Student: A methionine sits among the nonpolar side chains of this site, with charged residues around the edges. The target is the KIX domain of Mediator subunit 15 from a flowering plant.

Target sequence: MDAGDDWRAQLQPAARGRIVNKIVLTLRKHLPVSVPEGLVELQRIAVRFEDKVYAAATSQSDYLRKISLKLLSMESYANTQQNPGPGHIRQE

Starting minibinder: MSEKEEKLEEIKEIFVEVGLIVYEFLSEEGEEEVEEEEREERIREVAEEYAEEFEEEREGFSLEEVGRILAKFLKKVSRLAAQ

Predicted starting complex, target first:
């Protein structure tokens, strides 16, 4: 009986938790969320995203790649949004 | 445009940026430029709905109140991304 080639058996729950925490920290860096209700939503978003990748990924390296690329894409997007140079104020 | 309207527009733009990040974060794959423009319009429409909550807060915008409305907005956007 084939026990299944499940890469998920090698991924410890603590590792998933660390990845979720990293996602939350990345979201908090770019989102102005300070109240408990907002932080709960950020955590739910992070958990949901990680869960979708965990379910869809074909291997541990695919899982890590998808999460890493999304986090890098978000950092790059946020840097582009913040890149206009805050030292110059346009008058109306 | 009044000073209050300028602040509301700034908050709305923050909500749009936040919503786009969250929506894209939760979306499956879709790298079409048309889909990106439609996504922004959808998120902006939701942000305008929540801008009305700011106008109902006649006492002004405390950081706590902005944070609570943002949390409601995030919840709505998450549901849109989920369908």
């Amino acid at each position: 009986m084939d026990a299944g080639d499940d890469w998920r058996a090698q991924l410890q729950p603590a590792a998933r938790g660390r990845i979720v925490n990293k996602i939350v920290l990345t979201l908090r860096k770019h989102l102005p969320v300070s109240v408990p209700e907002g932080l709960v939503e950020l955590q739910r978003i992070a958990v949901r995203f990680e869960d979708k990748v965990y379910a869809a990924a074909t291997s541990q390296s695919d899982y890590l790649r998808k999460i890493s690329l999304k986090l890098l894409s978000m950092e790059s997007y946020a840097n582009t949004q913040q890149n206009p140079g805050p030292g110059h104020i346009r008058q109306e | 445009m009044s000073e209050k309207e300028e602040k509301l527009e700034e908050i709305k733009e923050i909500f749009v940026e936040v919503g786009l990040i969250v929506y894209e974060f939760l979306s499956e794959e879709g790298e079409e430029e048309v889909e990106e423009e439609e996504r922004e319009e959808r998120i902006r429409e939701v942000a305008e709905e929540y801008a009305e909550e700011f106008e109902e807060e006649r006492e002004g915008f405390s950081l706590e109140e902005v944070g609570r409305i943002l949390a409601k907005f995030l919840k709505k956007v998450s549901r849109l991304a989920a369908q």

What does that methionine, M74, meet?

Tutor: I21 and F25, on the binder's first helix. The binder's third helix lies along the target's P32, E37 and E41. Every structure and outcome here is a computer prediction, with no assay behind it.

Student: What verdict would you give E to Q at position 17, V to F at 18 and A to Y at 71?

Tutor: Unfavourable; predicted binding goes down. The binder's E17, V18 and A71 start against the target's Q81, L31 and E37, respectively. The new rings may crowd the interface, but the mutant cannot be placed reliably, so its contacts are unknown.

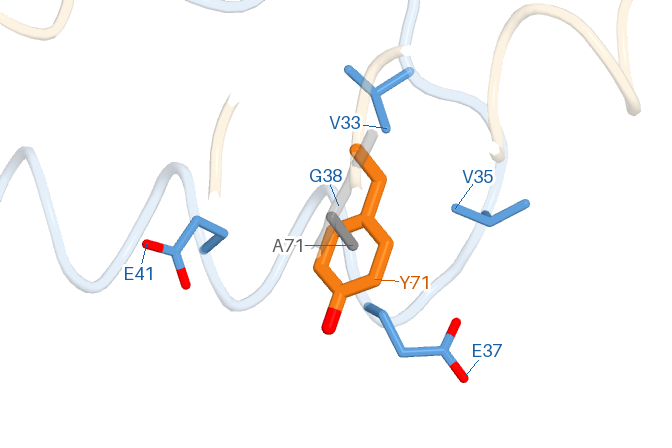
A to Y at position 71 near the target's E37, G38 and E41, with the old side chain gray, the new one orange and the target's residues blue. These views use one predicted model apiece and draw its polar contacts as dashes; only those that persist from model to model count as bonds in the text.

Student: Is V to K at position 18, L to I at 20 and L to E at 26 an upgrade?

Tutor: No, a predicted downgrade, with no dependable placement. Binder position 20 only grazes the target's Y77, but 18 and 26 meet its nonpolar L31, I45 and F49. Charges there could be costly to bury.

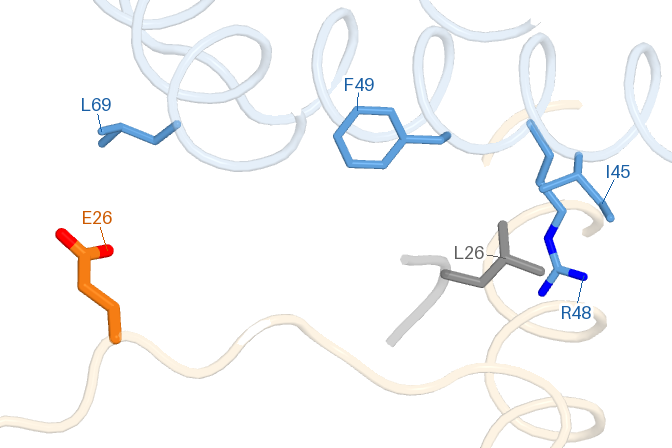
L to E at position 26, laid onto the earlier pose, with the target's I45, R48 and F49.

Student: Would V to I at position 18, L to A at 26 and A to N at 71 make the binder better?

Tutor: Probably not; it looks worse, and its position is uncertain. The binder's L26 covers the target's I45, R48 and F49, which alanine is probably too short to do. The other changes could also contribute.

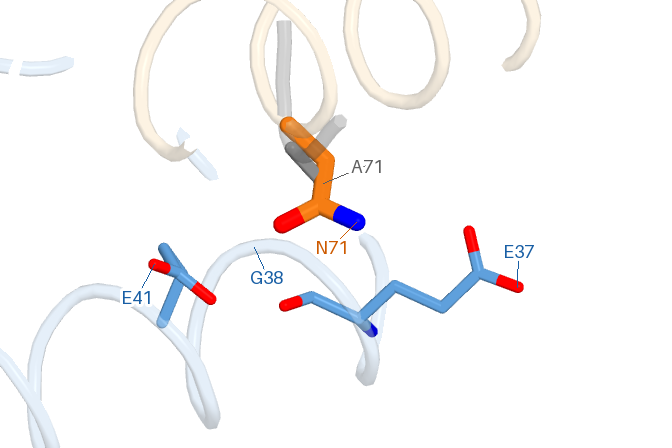
A to N at position 71, with the target's E37, G38 and E41.

Student: Say what V to L at position 18, F to V at 25 and S to P at 78 do to the interaction.

Tutor: They are predicted to loosen it, leaving no clear arrangement. The binder's F25 fills a hollow lined by the target's I23, F49 and M74, among others, which valine may underfill. Proline could also distort the third helix where S78 hydrogen-bonds with the target's R48.

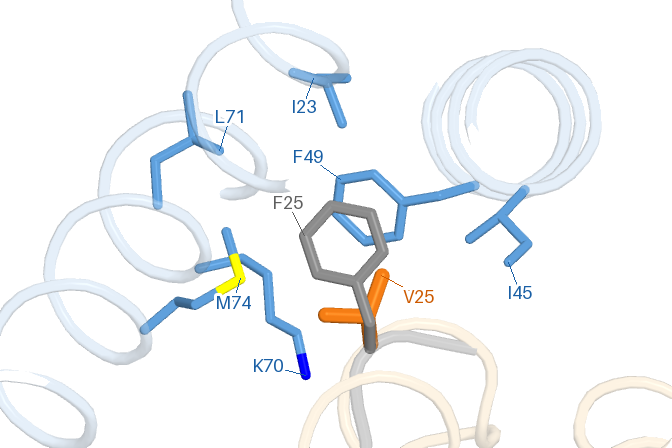
F to V at position 25, laid onto the earlier pose, with the target's I23, F49 and M74.

Student: Your verdict on E to D at position 17 and L to A at 74?

Tutor: Unfavourable; computed binding falls. Both shorten binder side chains, which originally reach the target's Q81 and E41, respectively. Lost surface contact is plausible, though the modelled complex is too uncertain to show it.

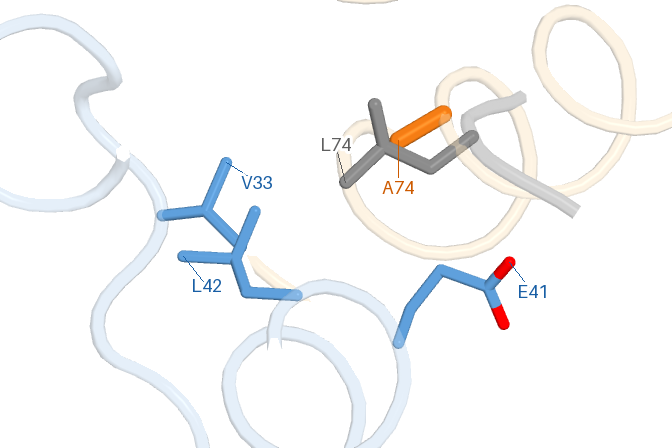
L to A at position 74, with the target's V33, E41 and L42.

Student: Is V to T at position 18, E to A at 28 and A to Q at 71 an upgrade?

Tutor: No, a downgrade in the prediction, without a trustworthy placement. The binder loses a loop acid near the target's K52, and gains polar groups where it met the target's L31 and E37. The contacts don't single out a cause.

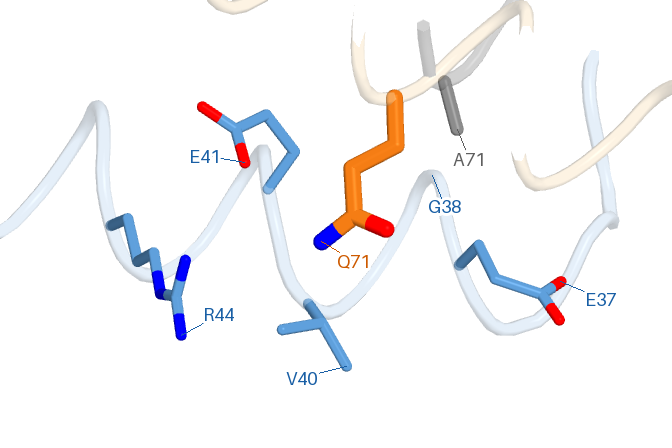
A to Q at position 71, with the target's E37, E41 and R44.

Student: Would E to K at position 17 and A to D at 71 help?

Tutor: Probably not; it looks worse, and finds no settled position. The charge facing the target's Q81 reverses, and an acid replaces the alanine against the target's E37, where repulsion is plausible.

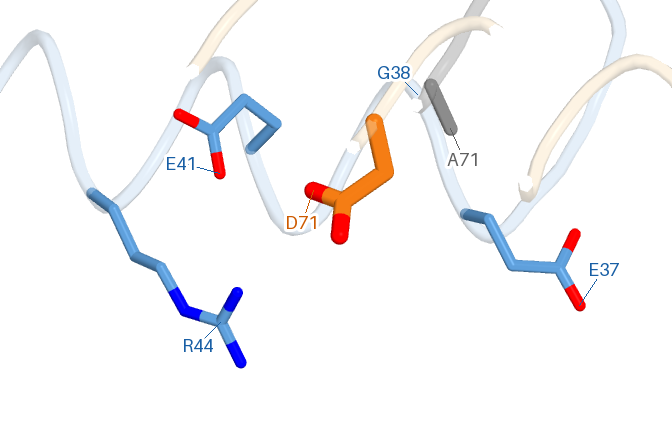
A to D at position 71, with the target's E37, G38 and E41.

Student: What do V to M at position 22, E to Y at 64 and L to W at 70 do?

Tutor: They loosen the predicted interaction. The binder's V22 rests on the target's I45, E64 skims V35, and L70 leans on P32. All the replacements are bigger and may not fit, though their contacts are unresolved.

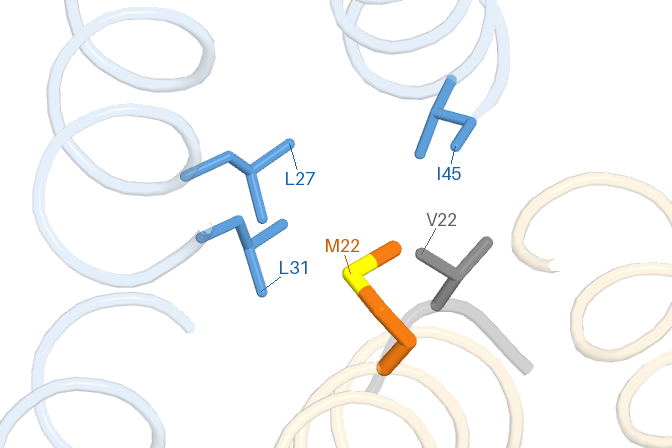
V to M at position 22, with the target's L27, L31 and I45.

Student: Your verdict on E to R at position 28 and L to F at 70?

Tutor: Unfavourable; expected binding drops, and the docking is unreliable. Arginine brings a like charge near the target's K52, while a rigid ring may suit the target's P32 less well than leucine does. The best design so far is still the starting one.

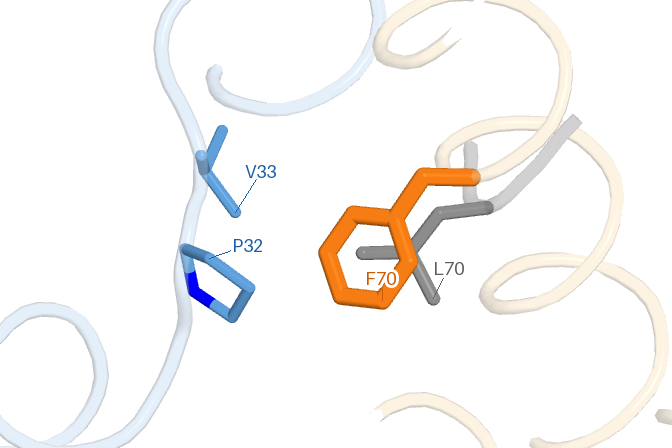
L to F at position 70, with the target's P32 and V33.

Student: Is V to S at position 18 and F to L at 25 an upgrade?

Tutor: Yes, a large predicted upgrade, and both carry forward. The binder's S18 only brushes the target's L31 and P32. L25 keeps F49 and M74 on the target and gains L27, giving up I23, I45, K70 and L71. The binder's I21 now reaches the target's A78, while its L74 eases off E41. Smaller side chains may let the helix settle better, but neither change is tested alone.

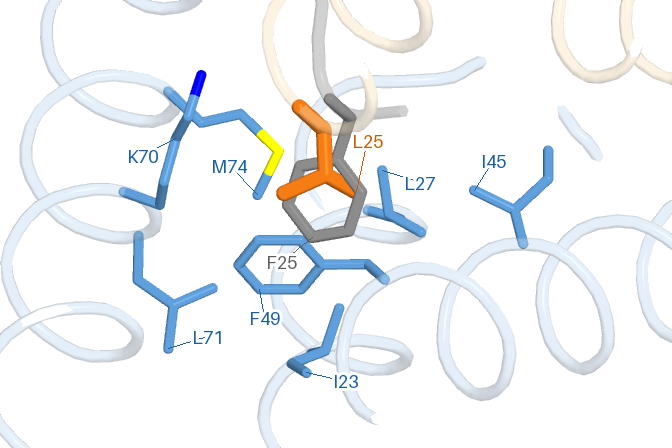
F to L at position 25, with the target's L27, F49 and M74.

Student: Would R to D at position 68, A to L at 71 and K to E at 75 improve on that?

Tutor: Probably not; it looks far worse, with no credible placement. These binder positions face the target's E37 and E41. Swapping basic residues for acids probably repels that patch, and leucine adds bulk between them.

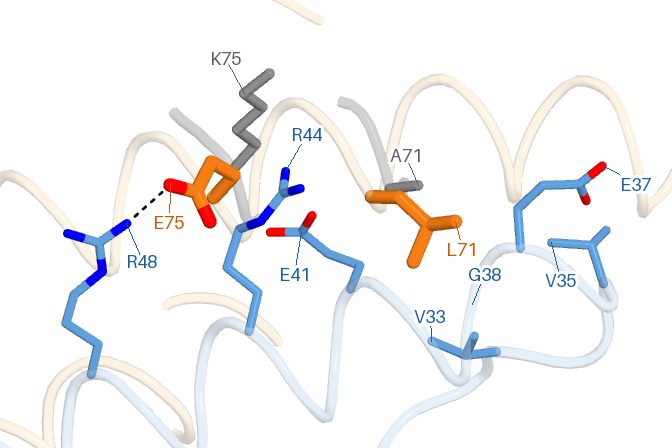
A to L at position 71 and K to E at 75, with the target's E37, E41 and R44.

Student: Say what L to W at position 25, L to H at 26 and L to W at 70 do.

Tutor: They greatly loosen the modelled interaction, and its geometry becomes uncertain. The binder's leucines meet the target's F49, M74 and P32, among others. Bulky or polar rings may be unable to copy that close nonpolar fit.

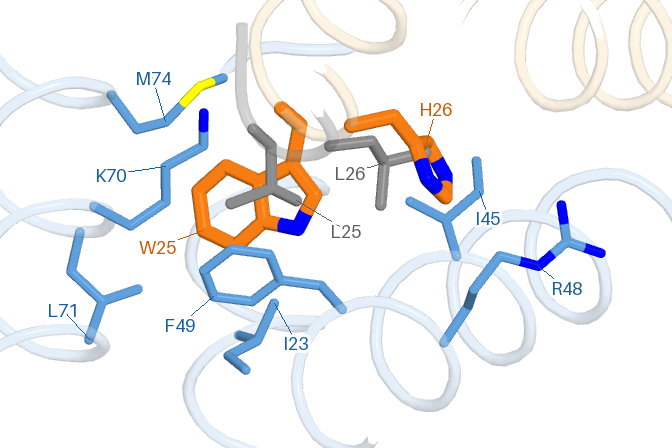
L to W at position 25 and L to H at 26, with the target's R48, F49 and M74.

Student: Your verdict on E to P at position 17, E to T at 24 and A to L at 82?

Tutor: Neutral; predicted binding is flat, so they are not kept. The binder's P17 loses a light touch on the target's Q81. T24 keeps the backbone hydrogen bond to the target's K70 but loses the salt bridge, and S78 loses its bond to R48. Meanwhile the binder's L82 settles against the target's R48 and K52, and E28 against K52, perhaps offsetting the losses.

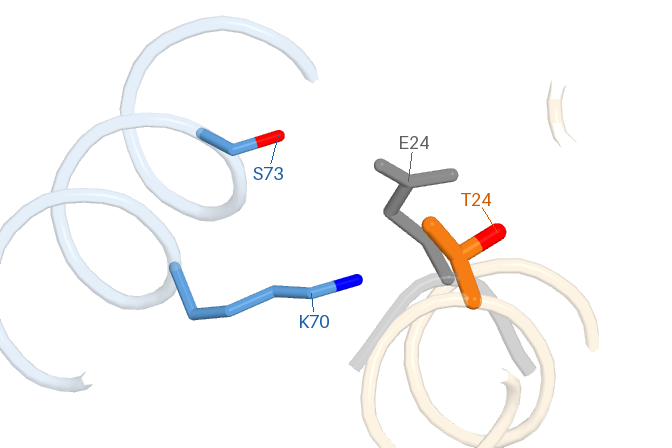
E to T at position 24, with the target's K70 and S73.

Student: Is S to V at position 18, L to F at 25 and G to A at 67 an upgrade?

Tutor: No, a steep predicted downgrade, with no firm placement. This restores the binder's starting residues beside the target's L31 and F49, which probably undoes the earlier gain. It says little about position 67, near the target's V35.

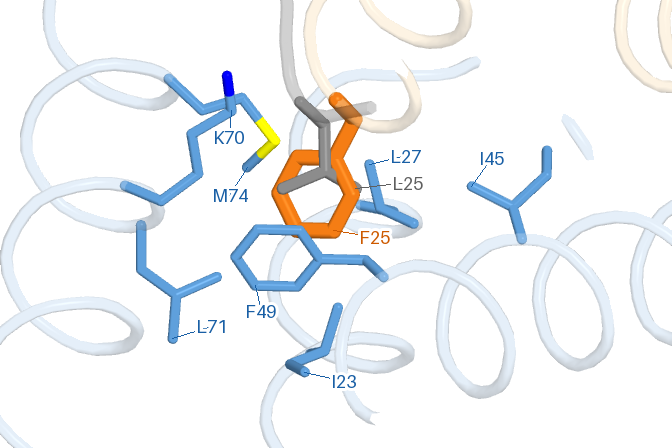
L to F at position 25, with the target's L27, F49 and M74.

Student: Would E to T at position 6 and R to H at 68 make it better?

Tutor: Probably not; it looks unchanged, and neither is kept. Binder position 6 makes no lasting contact either way. H68 hydrogen-bonds to the target's E37 where arginine lay against it, apparently an even trade.

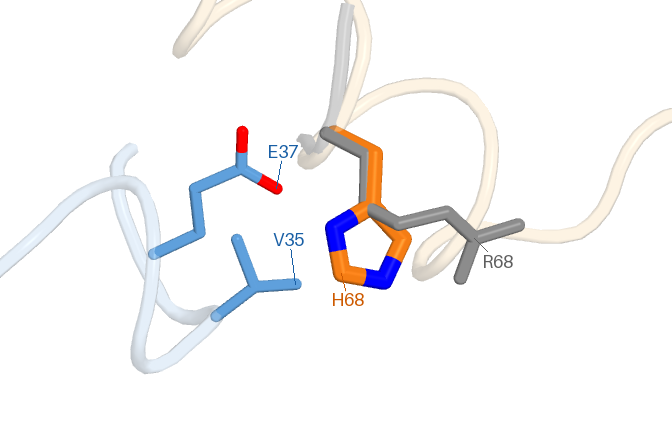
R to H at position 68, with the target's V35 and E37.

Student: What do L to N at position 70 and L to A at 74 do?

Tutor: They loosen the computed interaction sharply, leaving the placement in doubt. The binder's L70 meets the target's P32, and its L74 skims L31, V33, L42 and I45. Both changes remove nonpolar surface that may also support the binder's own fold.

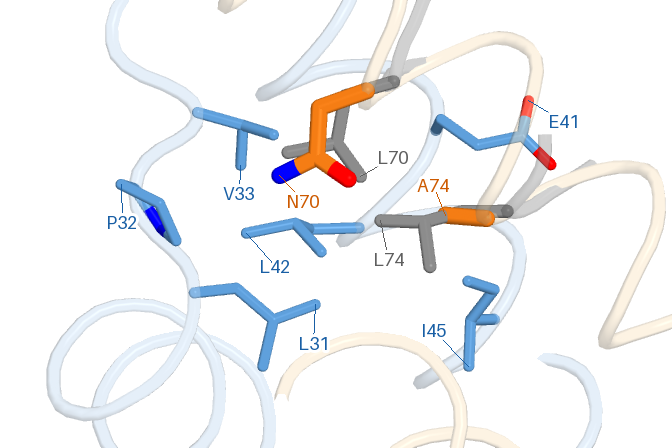
L to N at position 70 and L to A at 74, with the target's L31, P32 and V33.

Student: Your verdict on G to A at position 67, R to K at 68 and K to G at 75?

Tutor: Favourable; predicted binding goes up, and all are kept. The binder's A67 nestles against the target's V33 and V35, where glycine only grazed V35. K68 stays on the target's E37, and G75 largely gives up E41 but removes a positive charge near R44. The binder's E24 gains the target's M74 and Y77, while its I14, L26 and S78 each give up some contact. Better loop contact and less repulsion could both contribute.

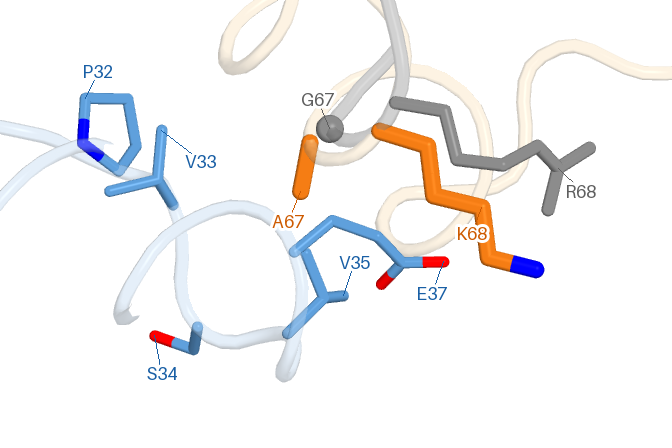
G to A at position 67 and R to K at 68, with the target's V33, V35 and E37.

Student: Is E to A at position 17, I to F at 21 and E to Q at 24 an upgrade?

Tutor: Yes, a predicted upgrade, and these carry forward too. The binder's F21 keeps the target's L31, M74, Y77 and A78 and adds L27 and H30, suggesting room for a ring. A17 makes a backbone hydrogen bond with the target's Q81. Q24 loses a hydrogen bond to the target's S73 but holds K70, M74 and Y77, and the binder's L20 leaves Y77. The changes share the credit.

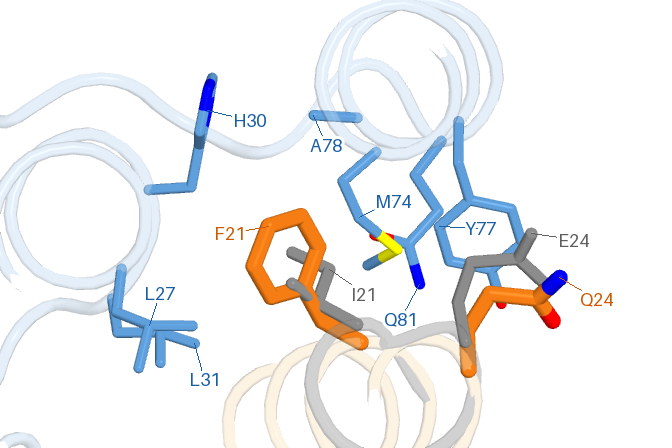
I to F at position 21 and E to Q at 24, with the target's L27, H30, M74 and Y77.

Student: Would Q to I at position 24, L to M at 25 and K to E at 68 make it better?

Tutor: Probably not; it looks worse. The binder's I24 keeps the same partners, and M25 even adds the target's I23. However, E68 only skims the target's V35 and E37, perhaps repelled by the latter, and the binder's A17 loses its bond to Q81.

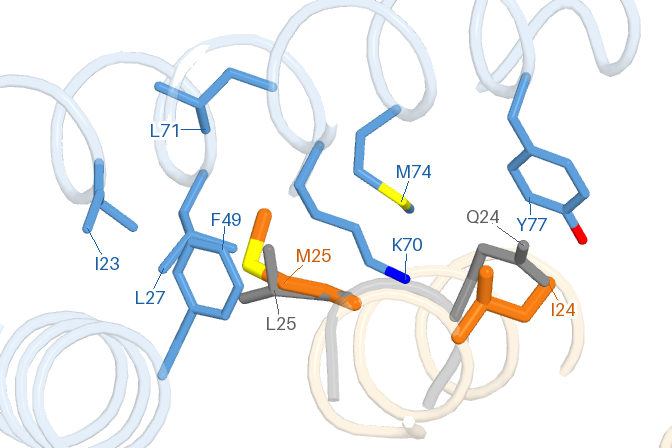
L to M at position 25 and Q to I at 24, with the target's I23, F49, M74 and Y77.

Student: Which design is best overall?

Tutor: The one with A17, S18, F21, Q24, L25, A67, K68 and G75. It is predicted to bind far better than the start, with a confidently modelled interface.

Final sequence: MSEKEEKLEEIKEIFVASGLFVYQLLSEEGEEEVEEEEREERIREVAEEYAEEFEEEREGFSLEEVAKILAKFLGKVSRLAAQ

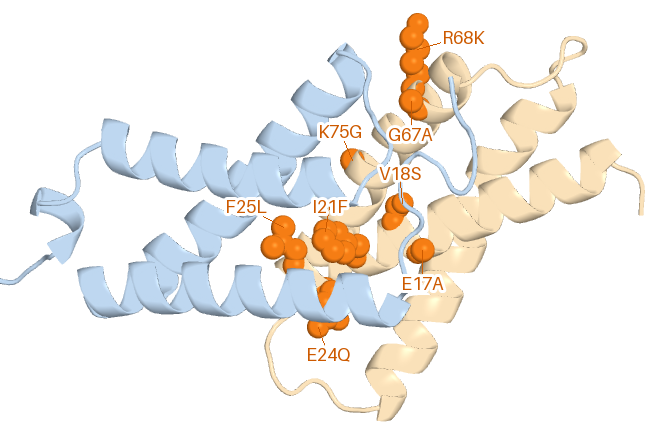
The whole final complex, with the target pale blue, the binder pale orange and the side chains that differ from the start as orange spheres.

Student: So what does this target want from a binder?

Tutor: The predictions favour a fitted nonpolar face on the first helix. That means phenylalanine at 21 between the target's L27, H30 and Y77, valine at 22 on I45, and leucines at 25 and 26 around F49, with the one at 25 paired with a small serine at 18. Hydrogen bonds involving the backbone link binder positions 17, 24, 26 and 27 to the target's Q81, K70 and K52, and the binder's E28 forms a salt bridge with K52.

On the third helix, they favour alanine at 67 and leucines at 70 and 74 against the target's stretch from L31 to V35. Facing the target's E37, they favour a basic or hydrogen-bonding residue at 68 and alanine at 71.

They argue against acids facing the target's E37 and E41, bulky rings at binder positions 25 and 70, and shrinking the leucines at 26 and 74. Since changes always come in groups, these preferences are inferences from combinations.